# Nanobody swaps against a Rhizobium RelE/ParE family toxin

The nanobody covers a largely hydrophobic patch where the target's N-terminal strand meets neighbouring helices, with charged residues around the rim. The target is a RelE/ParE family toxin from a Rhizobium type II toxin-antitoxin system.

Target sequence: MIALEFDKRFRKAVIALDDESRRRAQKALKLFMENPRHPSLNFEVVLSSANYFTILVDRSRRILLEAIDVKIYRVFDIGSHDYIYRKYG

Starting nanobody (VHH): QVQLVESGGGLVQAGGSLRLSCAASRRTDSIITMAWFRQAPGKEREFVAKILVVFGFITYGDSVKGRFTISRDKGKNTVYLQMDSLKPEDTAVYYCAASEYFYQSNTEEGFSYWGQGTQVTVSS

This is the structural model for those sequences.
Amino acid sequence: MIALEFDKRFRKAVIALDDESRRRAQKALKLFMENPRHPSLNFEVVLSSANYFTILVDRSRRILLEAIDVKIYRVFDIGSHDYIYRKYG
Amino acid sequence: QVQLVESGGGLVQAGGSLRLSCAASRRTDSIITMAWFRQAPGKEREFVAKILVVFGFITYGDSVKGRFTISRDKGKNTVYLQMDSLKPEDTAVYYCAASEYFYQSNTEEGFSYWGQGTQVTVSS
């Protein structure tokens, strides 16, 4: 069973989202906890040495995750593909 | 390190309402989930409601859905449980719980911090 921890950076960013984008982020994280390999998430490595991964929220946005432990992920940030890979890649 | 203090319990007639409060003492930046559980005499602790403070995502137990409302004070680490249309079977000790994690399961194992509980008694 996957558990989530939320970084302050992500908590602040999610407040700035409109309601639909916030709902999409919630849905993606819920699906990730149920089935991280679900095709719609496109779960992929950003930087393996830091245990950084992304999942898709929608066509324009990804959530940055850090694997802290076997079943625990820290939700770090949300943004465009280019933003995430430039900042964390 | 986090202390949770419940208040607002008491005796109420069936059909009535009560509002419970739970205040967290400190280290509030790390708490992301707060919940209510209840335990009637001779029964196991039952999940009532939880709120994921990041999204305001709320989950209710089936037995209270539609009658109970969980909410939080945005600027404070205080959660509330508004209990309406109370029934004698709602009689229990109500516990506030908190976690630094969000789990999908609604079991007590998902919560690291617990209050001492507040008694709610619903009379016929």

The target's strand supplies A3, L4, E5 and F6, and its helices present residues from F10 to V14 and from R22 to E34. Numbering runs sequentially along each chain, not by an antibody scheme. Every structure here is a model, and every effect on binding is computed from those models, not measured. Each candidate is built on and compared with the working design, the best so far.

## F102W and Y103W

In CDR3, F102 makes a backbone-to-backbone hydrogen bond with target L4 and touches target M33, while Y103 rests on target A3. With both swapped for tryptophan, predicted affinity rises, and this becomes the working design.

W102 keeps the hydrogen bond and spreads across target L4, F6, L29, K30 and M33, whereas W103 has no steady contact. The larger ring at 102 probably fills the space between strand and helix, though neither swap is tested alone.

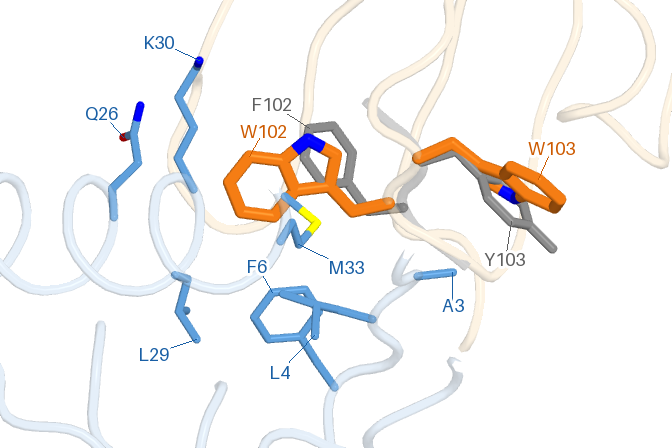
F102W and Y103W near target A3, L4, F6, L29, K30 and M33, with old side chains gray, new ones orange and target residues blue. Only one of the repeated predictions is pictured each time, with dashes for its possible hydrogen bonds; some don't hold up in repeat predictions, and the text doesn't count them.

## Q104L

Q104 in CDR3 touches target M1 and M33 and hydrogen-bonds to target E34. Leucine outperforms it in silico and is kept. L104 lies against target K30, M33 and E34, while binder F57 loses contact with K30. Nonpolar packing seems worth more here than the hydrogen bond.

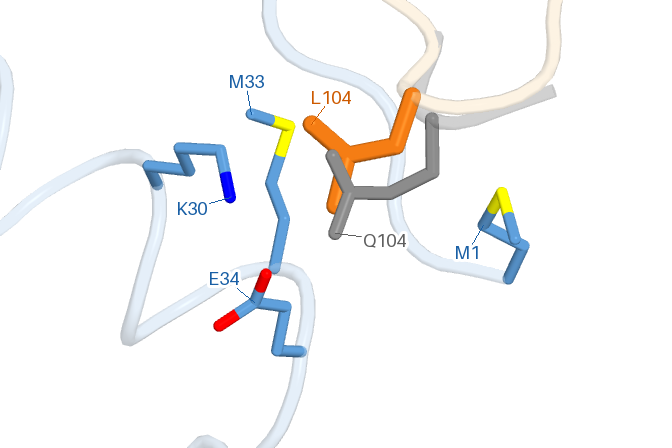
Q104L beside target M1, K30, M33 and E34.

## F55S and Y101L

F55 in CDR2 sits among target F6, F10, V14, R22, A25, Q26 and L29, and Y101 in CDR3 covers target L4, E5 and I72. Computed binding goes down sharply with serine and leucine, and both are discarded. No reliable pose emerges. Serine would probably leave the pocket around F55 empty, but Y101L may also contribute.

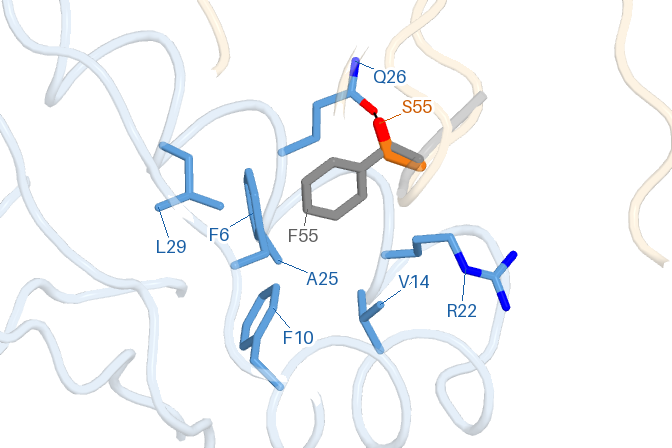
F55S amid target F6, F10, V14, A25 and L29.

## S105E

S105 in CDR3 only grazes target M1. Glutamate is predicted to be harmless but brings no gain, so serine stays. E105 makes fuller contact with M1, which apparently counts for little.

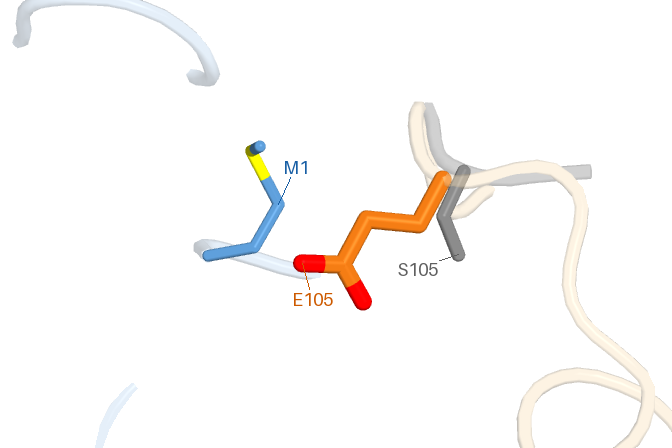
S105E next to target M1.

## L104R

Arginine replaces the CDR3 leucine lying against target K30, M33 and E34. Predicted affinity falls steeply, and leucine stays. R104 forms a salt bridge with target E34 and reaches M1, but leaves K30 and M33. As with glutamine, a polar bond to E34 seems a poor substitute for leucine's fit on the helix.

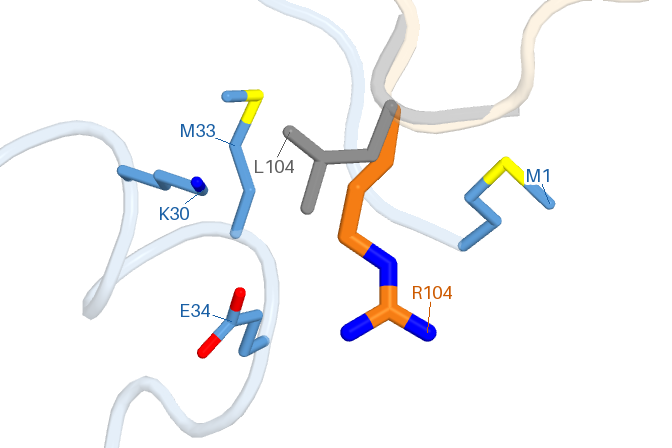
L104R with target M1, K30, M33 and E34.

## D29L

D29 in CDR1 has a salt bridge with target K8 and a backbone hydrogen bond to target R11. The leucine candidate underperforms in silico and is dropped. The backbone bond survives, but the salt bridge goes, as does binder Y101's contact with target L4. A greasy side chain may be ill suited to this charged rim.

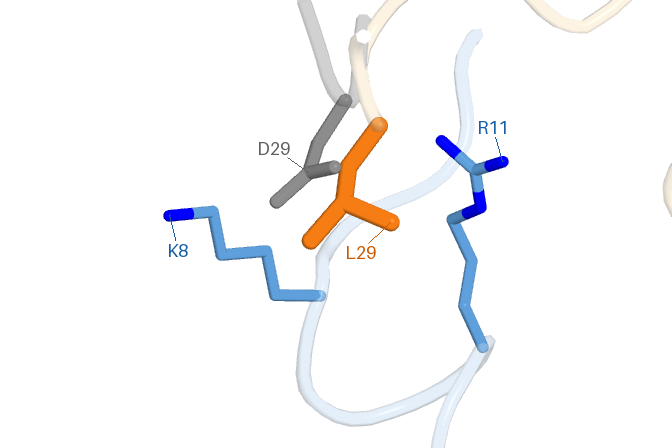
D29L near target K8 and R11.

## F55W

Tryptophan replaces the CDR2 phenylalanine in the pocket lined by target F10, V14, A25, L29 and their neighbours. The swap is predicted to destabilize the complex severely and is not kept. The nanobody can no longer be placed with confidence, perhaps because the double ring is too bulky for the pocket.

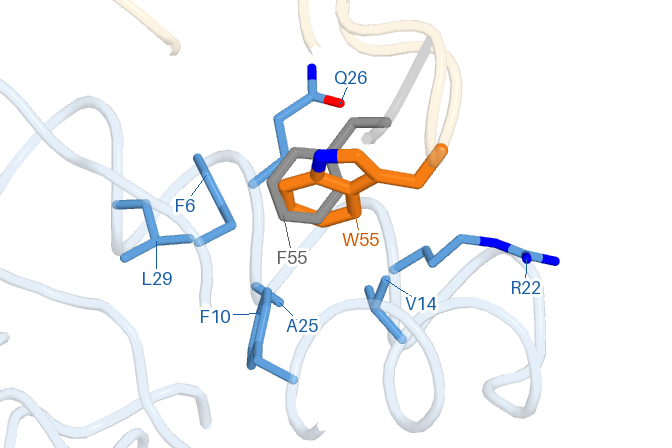
F55W among target F10, V14, R22, A25, Q26 and L29.

## I32A

I32 in CDR1 leans on target F6. When it shrinks to alanine, computed binding goes up, and the swap joins the working design. A32 still touches F6, and binder S30 gains a backbone hydrogen bond to target R11. The smaller side chain may let the loop settle closer.

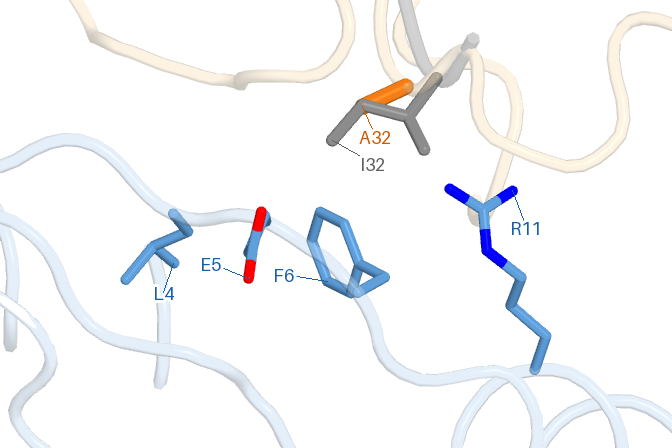
I32A beside target L4, E5, F6 and R11.

## S105H

Histidine takes the place of the CDR3 serine that brushes target M1. Predicted affinity holds about level, so serine remains. H105 rests on M1, and binder W102 picks up target Q26. As with glutamate, extra contact at the target's N-terminus seems to add little.

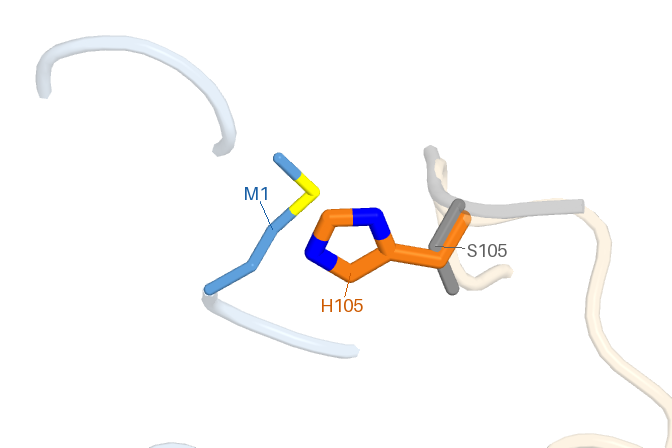
S105H alongside target M1.

## V53I

V53 in CDR2 has no lasting contact with the target. Isoleucine, only a methylene larger, is predicted to be very harmful and is rejected. The binding mode becomes uncertain. Target contacts do not explain this, although valine might support the shape of the loop that carries F55.

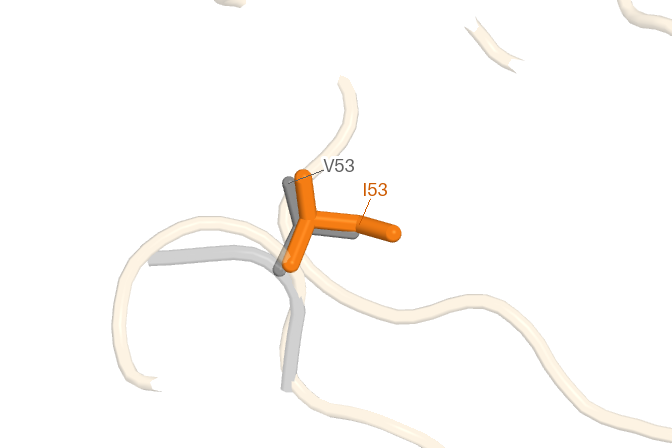
V53I laid onto the earlier design's pose, with no target residue near enough to draw.

## E100F

E100 in CDR3 skims target L4 and E5. Phenylalanine is predicted to stabilize the complex and is carried forward. F100 is just as marginal to the interface, so the contacts give no explanation. Removing a negative charge near target E5 is one possibility.

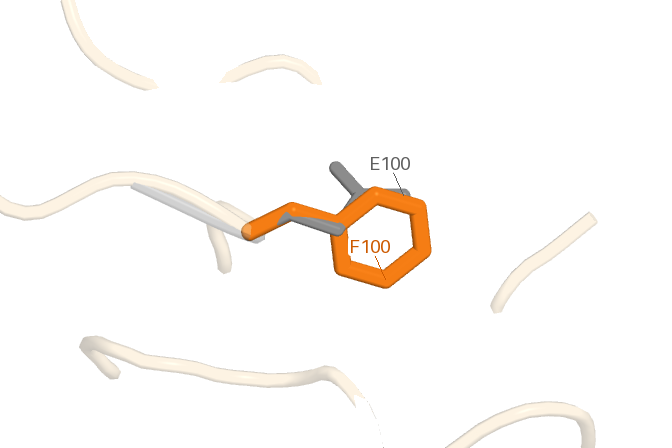
E100F, with no target residue close enough to be shown.

## F55Y

Tyrosine adds a hydroxyl to the CDR2 ring enclosed by target residues including F10, V14, A25 and L29. Predicted affinity falls a long way, and phenylalanine stays. No dependable pose is found. The pocket probably lacks either room or a hydrogen-bond partner for the hydroxyl.

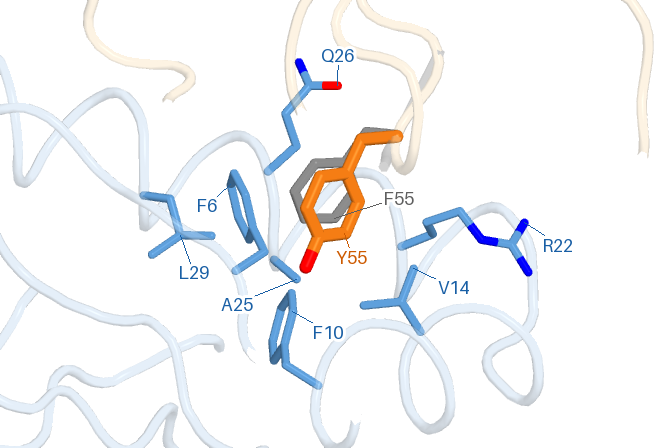
F55Y overlaid on the earlier design's pose, near target F10, V14, A25 and L29.

## S30K, F55W and Y101F

S30 in CDR1 has a backbone hydrogen bond to target R11, F55 fills the helical pocket, and Y101 covers target L4, E5 and I72. This candidate underperforms badly in silico and is set aside. Its placement is unresolved. F55W alone behaves similarly and could account for the loss, leaving the other swaps unjudged.

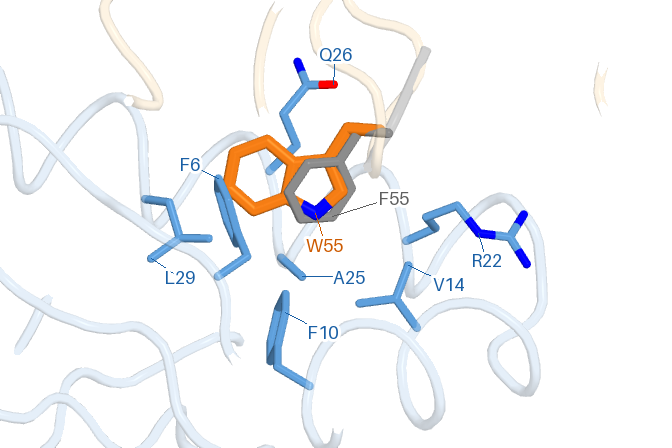
F55W laid onto the earlier design's pose, among target F6, F10, V14 and L29.

## V54D, Y101G and W103L

V54 in CDR2 touches target F6, F10, R11 and V14. In CDR3, Y101 meets target L4, E5 and I72, and W103 now rests on target A3. Together the swaps are predicted to be highly harmful, and none is kept. No trustworthy pose results. Burying aspartate among hydrophobic residues and removing the ring at 101 are plausible causes, but cannot be separated from each other or from W103L.

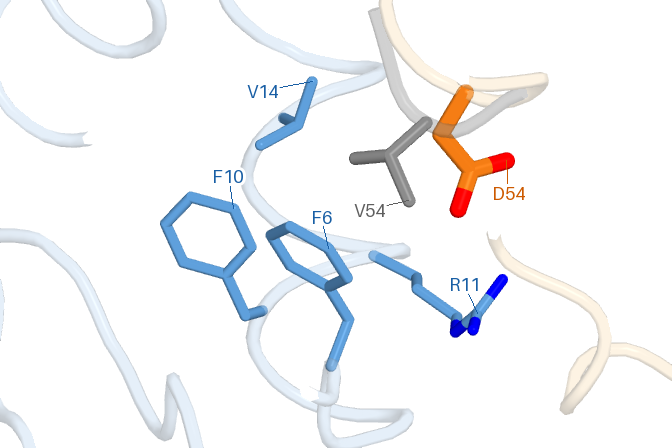
V54D overlaid on the earlier design's pose, with target F6, F10, R11 and V14.

## V54I

Isoleucine lengthens the CDR2 valine that touches target F6, F10, R11 and V14. Computed binding is essentially unchanged, and the working design keeps valine. I54 meets the same residues, while binder F55 loses target F6. Either branched side chain appears to fit.

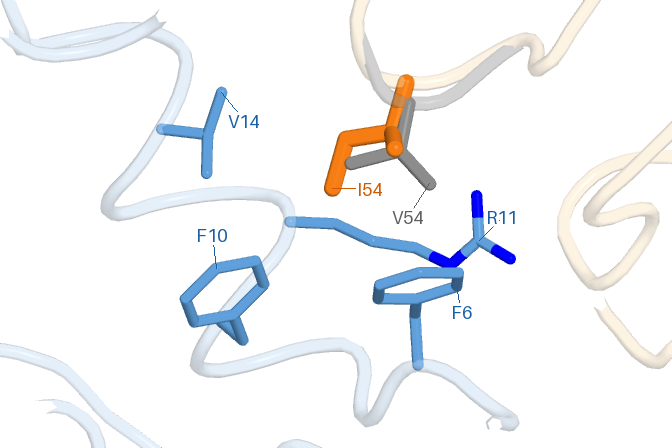
V54I against target F6, F10, R11 and V14.

## D29S, V54I and W103R

D29 pairs with target K8, V54 contacts target F6, F10, R11 and V14, and W103 lies on target A3. The combination is predicted to be helpful and becomes the working design.

S29 gives up the salt bridge and makes a backbone hydrogen bond to target R11, while binder S30 and I31 lose theirs. I54 and R103 retain their predecessors' contacts. Binder F57 gains target K30, Y101 gains target A3, and F55 loses target F6. Since V54I alone is neutral, the gain probably involves the other swaps, and the K8 salt bridge appears dispensable.

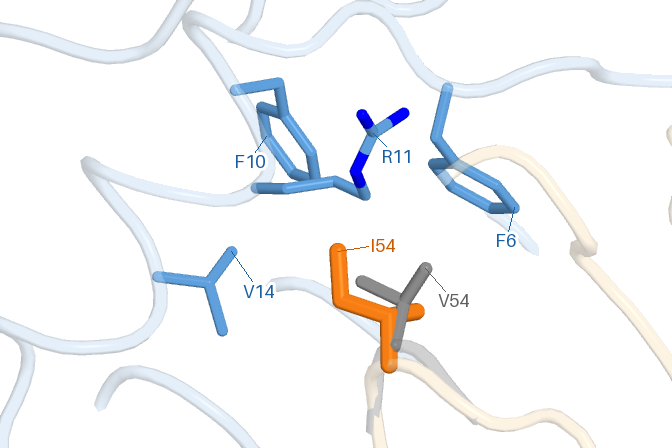
V54I in this candidate, with target F6, F10, R11 and V14.

## W102V

W102 in CDR3 hydrogen-bonds to the backbone of target L4 and spans target L4, F6, L29, K30 and M33. With valine, computed binding goes down, so tryptophan stays.

V102 keeps the backbone bond, but its side chain reaches only F6 and M33. Binder A32 and L52 also leave target F6. Binder S30, F55 and L104 gain contacts with target R11, F6 and M1 respectively, apparently too little to replace the large ring.

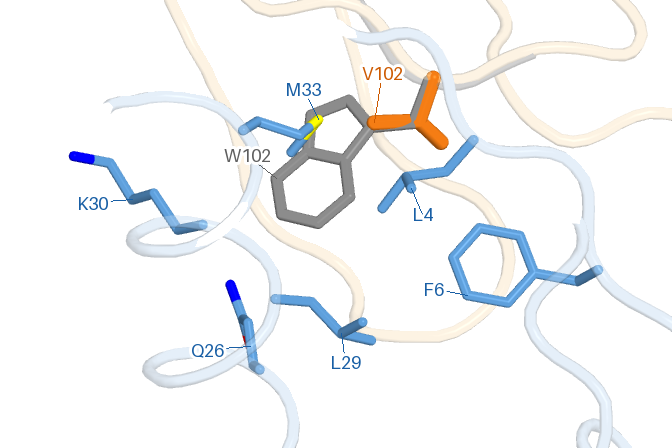
W102V near target L4, F6, L29, K30 and M33.

## S30A, I54Y and Y101D

S30 lightly brushes target R11, I54 sits against target F6, F10, R11 and V14, and Y101 covers target A3, L4, E5 and I72. These swaps are predicted to destabilize the complex greatly and are discarded. The modelled pose is unreliable. Tyrosine may crowd position 54, and aspartate may repel target E5, but no swap is isolated.

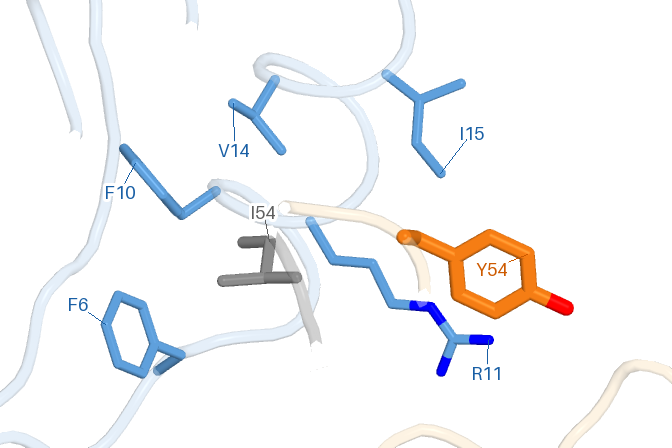
I54Y beside target F6, F10, R11, V14 and I15.

## The resulting design and what the target favors

The best design carries D29S, I32A, V54I, E100F, F102W, Y103R and Q104L. It far outperforms the starting nanobody in silico, and its interface is modelled with confidence.

Final sequence: QVQLVESGGGLVQAGGSLRLSCAASRRTSSIATMAWFRQAPGKEREFVAKILVIFGFITYGDSVKGRFTISRDKGKNTVYLQMDSLKPEDTAVYYCAASFYWRLSNTEEGFSYWGQGTQVTVSS

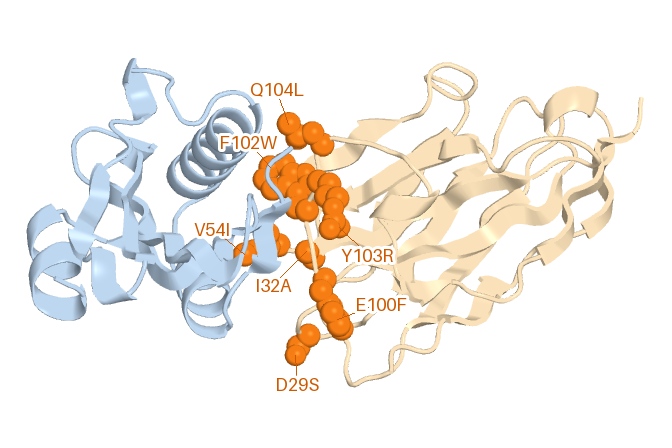
The whole final complex, with the target pale blue, the binder pale orange and side chains that differ from the start as orange spheres.

The predictions favor a closely fitted hydrophobic interface built on binder positions 54, 55, 101, 102 and 104. In CDR2, they favor phenylalanine at 55 for the pocket between the target's helices, valine or isoleucine at 54, and valine at 53. In CDR3, they favor tryptophan at 102, bridging strand and helix with its backbone bonded to target L4, and leucine at 104 against target M33. Y101 covers the strand and is sensible to retain, though it is never changed alone.

Around this core, the predictions prefer a small alanine at 32 and phenylalanine over glutamate at 100, while the swaps tried at 105 make little difference. S29 and R103 are supported only in combination. The swaps to avoid are a larger or hydroxylated ring at 55, isoleucine at 53, valine at 102, leucine at 29 and arginine at 104, even though that arginine gains a salt bridge.